Q: The target is nitrogen regulatory protein P-II from Entomospira: MSQQEKLYRIEIIANQAVRDEIIKEFTVIGCNHYTEIPLAYGKGRQEPKQGDSIWPETNIILIIYANHKTLLDIKSAIAIIKETFPHEGIKMFVLEQS

The starting minibinder is: DDDDDDDEDEEEIAELVIELIKKFRRQYGPPIKKAKSEKEKIRIVNFFLFIVRKKYNAHRPRSKISDKKFEKIMKKLKKDLIKLALQ

Structure prediction before any mutation:
Amino acid sequence: MSQQEKLYRIEIIANQAVRDEIIKEFTVIGCNHYTEIPLAYGKGRQEPKQGDSIWPETNIILIIYANHKTLLDIKSAIAIIKETFPHEGIKMFVLEQS
Amino acid sequence: DDDDDDDEDEEEIAELVIELIKKFRRQYGPPIKKAKSEKEKIRIVNFFLFIVRKKYNAHRPRSKISDKKFEKIMKKLKKDLIKLALQ
Repeated sequence: MSQQEKLYRIEIIANQAVRDEIIKEFTVIGCNHYTEIPLAYGKGRQEPKQGDSIWPETNIILIIYANHKTLLDIKSAIAIIKETFPHEGIKMFVLEQS
Repeated sequence: DDDDDDDEDEEEIAELVIELIKKFRRQYGPPIKKAKSEKEKIRIVNFFLFIVRKKYNAHRPRSKISDKKFEKIMKKLKKDLIKLALQ
């Protein structure tokens, strides 16, 4: 029989501009156990736009190991942030432990 | 004394402001055209300025742009964007 409590590894890669908003939402939902890689460089599908000489854009990476309830709370929090900051990159990856 | 660089600073400030205006037009041009009031257009400009500041603050430990130069950029950018948005 499968265990009732499944664990998820959640990885969020986000533009540093929205870091504080993500952490604020984490506080609201009680997500207090995460690891932050505070500075990450990446090359994604988005190409630098004209004006890329302004300031190099950087990312944070958040790594959270959580149960299903916390996963759902995080998904809701990220959706709110995406709505508020539609032009800032936020990617979320979820792996379920079997 | 390294000061001064005022002519180079002003030229760089103007170039950066032009690039930021281009970015504003790409990201917020459609919302500006759809806005129904000057108040809404100003709100959109202020939101873009807020984002620019957040990105500068995130980059600041590695920035070659001093806080003083950044504030000059923001002052000119705000003035130019409000003028552009309310045309």

A: All structures and outcomes here are computed, not measured, with each effect drawn from comparing predicted interfaces.

Q: What does Y56F do in the binder's second helix?

A: Predicted binding is about the same. Both rings lie against the target's W55, so the tyrosine hydroxyl seems to add little. The starting design remains the running best.

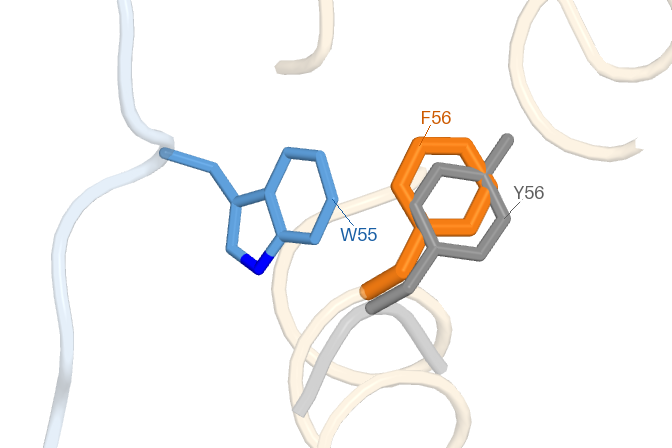
Y56F beside target W55, with the old side chain in gray, the new one in orange and the target in blue. The close-ups each come from a single predicted structure, whose polar contacts are dashed; some don't hold up in repeat predictions, and the text doesn't count them.

Q: And K23I, in the first helix?

A: This is predicted to be harmless, but no help, and is not kept. Lysine forms a salt bridge with target E57, while isoleucine only grazes target I54. The bridge appears dispensable.

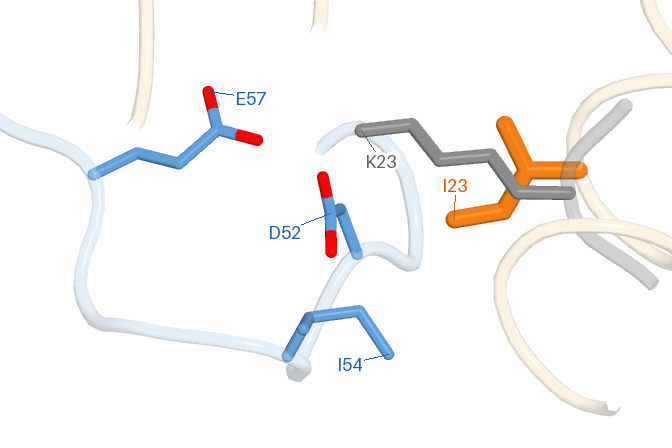
K23I with target D52, I54 and E57.

Q: What about reversing a charge in that helix with E19K?

A: Computed binding goes up, and this design becomes the running best. Glutamate hydrogen-bonds to the backbone of target G51 and rests on I54; lysine just brushes S53. Binder K55 gains contact with target W55 as binder L20 loses it. The contacts give no clear reason, though a positive charge may suit a target loop carrying D52 and E57.

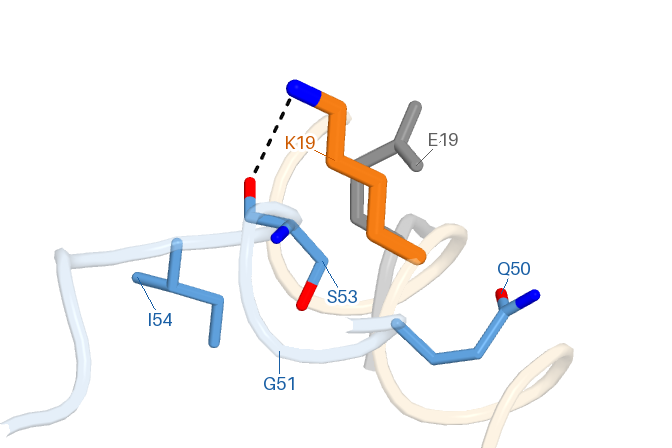
E19K with target Q50, G51, S53 and I54.

Q: How does R62M fare, in the loop after the second helix?

A: Predicted binding is far weaker, so arginine stays. In the running best it only skims target L39, Y41 and T58, yet with methionine the complex cannot be modelled with confidence. Such light contacts don't explain so large a loss.

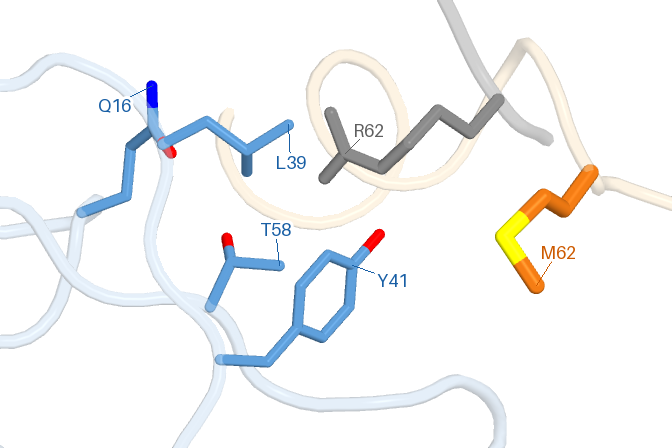
R62M with target Q16, L39, Y41 and T58.

Q: What happens with K23E?

A: The replacement is computed to be unfavorable and is dropped. The salt bridge to target E57 gives way to two negative charges close together. Since isoleucine loses that bridge at no evident cost, repulsion is the likelier cause.

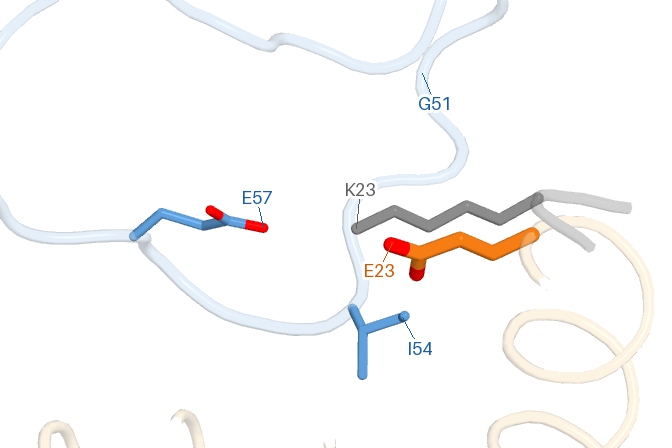
K23E with target G51, I54 and E57.

Q: And A58F, in the second helix?

A: Computed binding goes down, and alanine stays. Alanine touches target Q16, while phenylalanine also reaches L39 and T58. Binder H59 gains a hydrogen bond to the backbone of target P56, but binder K55 and I65 stop packing against target E57 and W55, respectively. The ring touches more, yet may be too bulky to sit well.

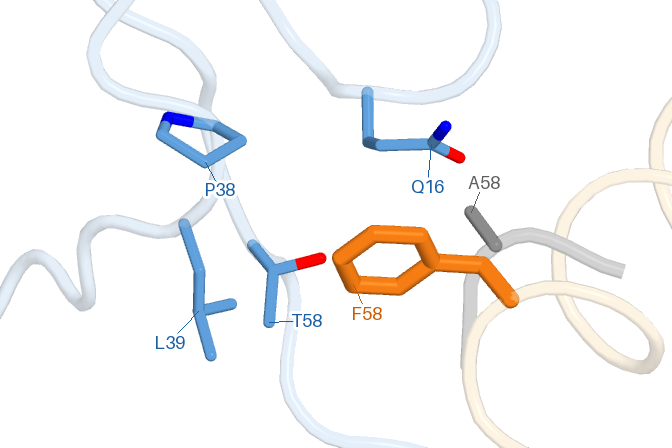
A58F with target Q16, P38, L39 and T58.

Q: What do R26S in the first helix and F47M in the second do together?

A: The pair is predicted to be harmful and is discarded. Serine loses arginine's contact with target Q50, while methionine, like phenylalanine, lies on target F85. Binder I51 picks up target E88, and binder K54 trades its salt bridge with target E21 for one with D20, also losing its hydrogen bond to the A17 backbone. Neither replacement is tested alone, so the blame cannot be assigned.

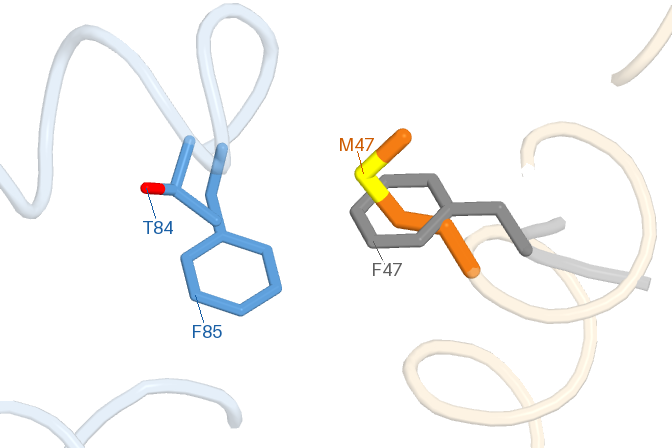
F47M with target T84 and F85.

Q: What about K54R, also in the second helix?

A: Predicted binding hardly moves, so lysine stays. Arginine preserves the packing on target A17, the hydrogen bond to its backbone and the salt bridge with E21, although binder K55 slips off target W55. Either long, positive side chain seems to serve.

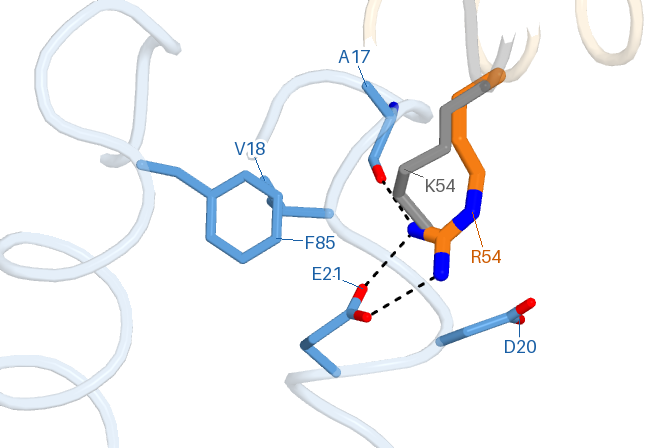
K54R with target A17, V18, D20, E21 and F85.

Q: How does L16I turn out in the first helix?

A: Predicted binding is weaker, and leucine is retained. Both side chains touch target I54. Binder K54 gains a salt bridge with target D20, and binder K55 loses target W55, as it does harmlessly with K54R. The contacts leave the decline unexplained, though isoleucine, branching close to the backbone, may suit this spot less well.

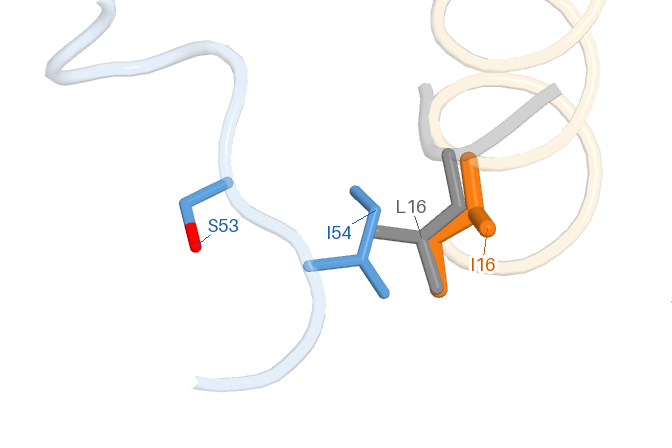
L16I with target S53 and I54.

Q: And D1S, at the binder's N-terminus?

A: It is computed to be neutral and is not carried forward. Neither residue makes lasting contact with the target.

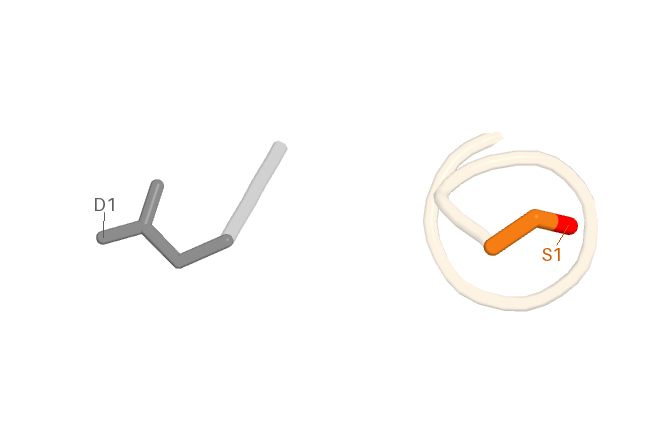
D1S, with the old binder laid onto the new pose and no target residue near enough to draw.

Q: What does F70N do in the third helix?

A: Computed binding goes down, so phenylalanine stays. Its ring rests against target W55, which the small, polar asparagine scarcely reaches. The cost may come from poorer nonpolar packing, either on the tryptophan or within the binder.

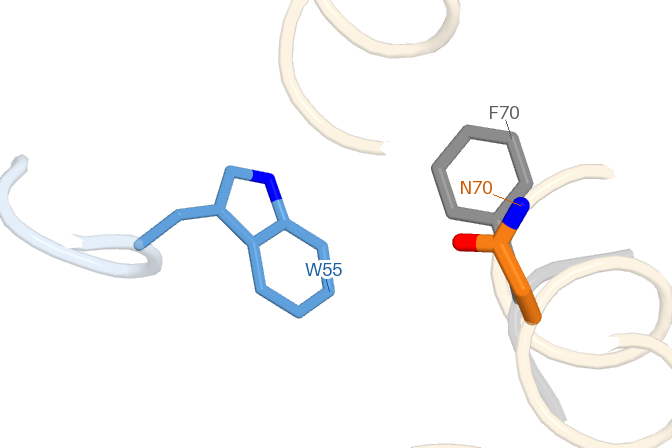
F70N beside target W55.

Q: What happens with A58I?

A: Predicted binding is stronger, making this the running best. Isoleucine keeps alanine's contact with target Q16 and adds A17. The changes at binder H59, K55 and I65 match those seen with A58F, so they probably don't decide the outcome. A compact, branched side chain seems to fit here better than either a methyl group or a large ring.

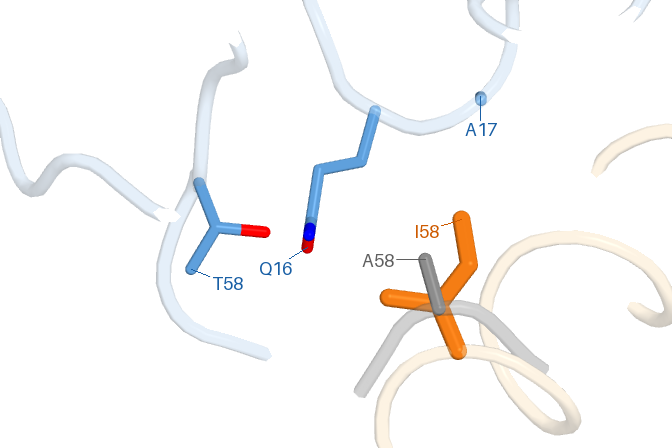
A58I with target Q16, A17 and T58.

Q: And F47I?

A: This is computed to be favorable and joins the running best. Phenylalanine touches target T84 and F85, isoleucine only F85. Binder F50 and I51 gain contacts with target E21 and E88, respectively, while binder F70 leaves target W55. Binder K54 switches from target E21 to D20 and loses its hydrogen bond to A17. The smaller side chain may let the helix settle better, but the I51 and K54 shifts also occur with the harmful R26S and F47M pair, so the explanation is uncertain.

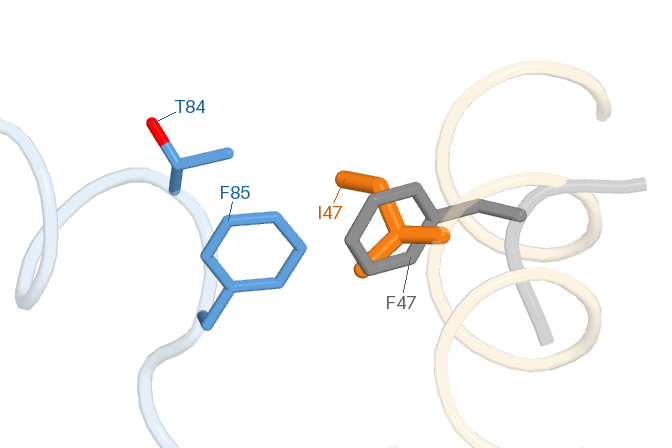
F47I with target T84 and F85.

Q: How does L20G fare in the first helix?

A: It is predicted to be very harmful, and leucine stays. Glycine has no side chain to replace leucine's contact with target I54, and binder K19, which by now also rests on I54, loses it too. Lost hydrophobic packing and glycine's tendency to loosen helices could both contribute.

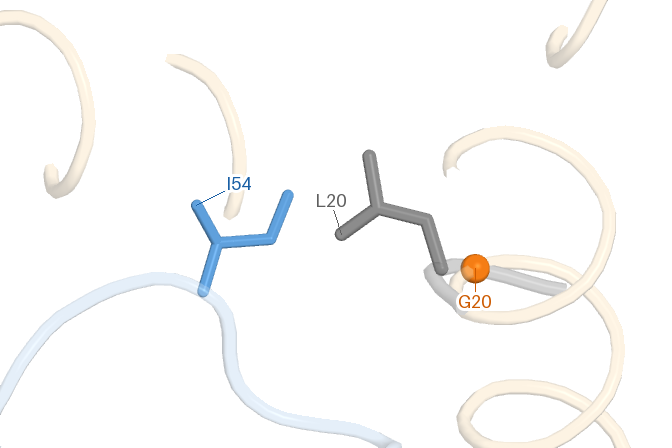
L20G beside target I54.

Q: What about P30K, further along that helix?

A: Computed binding is essentially unchanged, and proline stays. Neither residue holds any steady contact with the target. Binder K19 again loses target I54, which suggests that this contact matters little by itself.

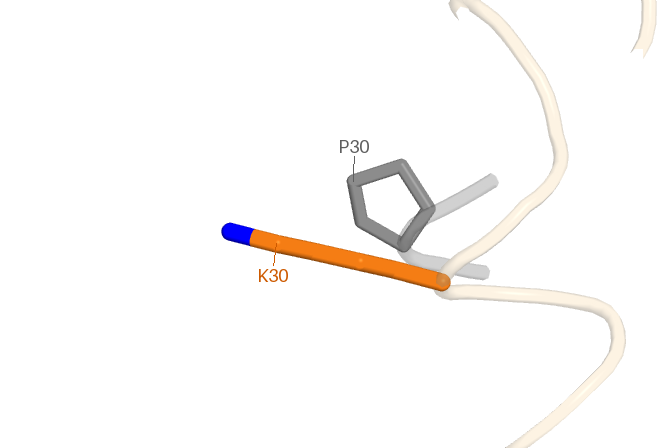
P30K, with no target residue near enough to draw.

Q: And E15A with P31D, both in the first helix?

A: Together they are predicted to be helpful and are kept. Position 15 has no lasting target contact before or after. Aspartate 31 forms a hydrogen bond with target H87, where proline has no steady partner, and binder I51 gains target A17. The new bond is a plausible reason, but neither replacement is isolated, so the credit belongs to the pair.

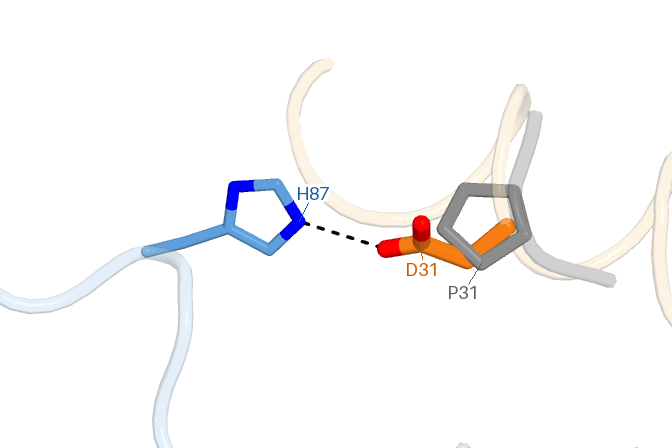
P31D beside target H87.

Q: Which design is best overall?

A: The one combining E15A, E19K, P31D, F47I and A58I. Its predicted binding is far stronger than that of the start, and its interface is modelled with confidence.

Its sequence is: DDDDDDDEDEEEIAALVIKLIKKFRRQYGPDIKKAKSEKEKIRIVNIFLFIVRKKYNIHRPRSKISDKKFEKIMKKLKKDLIKLALQ

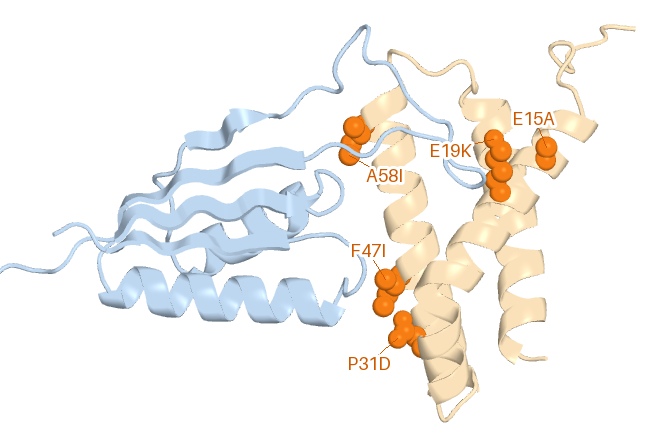
The whole final complex, with the target in pale blue, the binder in pale orange and the side chains that differ from the start as orange spheres.

Q: What does this target want from a binder?

A: The predictions favor nonpolar cover for the target's I54 and W55. Binder L16 and L20 meet I54, while V52, K55, H59 and an aromatic ring at 56 meet W55. Target F85 takes binder I47, F50 and I51, and target Q16 and A17 take I58. At both 47 and 58, isoleucine does better than phenylalanine.

Around these patches, the predictions favor positive side chains facing the target's acids. Binder K19, K22, K23 and R26 gather around target D52, K23 and K55 pair with E57, K55 also pairs with E88, and K54 pairs with D20. Not every charge is needed, since position 23 tolerates isoleucine. Target H87 is met by binder Q27, Y28 and the hydrogen-bonding D31, whose separate worth is untested.

The predictions favor keeping binder R62 and F70, although neither contacts the target in the final model. They argue against glycine at 20, methionine at 62, asparagine at 70, isoleucine at 16, a bulky ring at 58 and a negative charge at 23.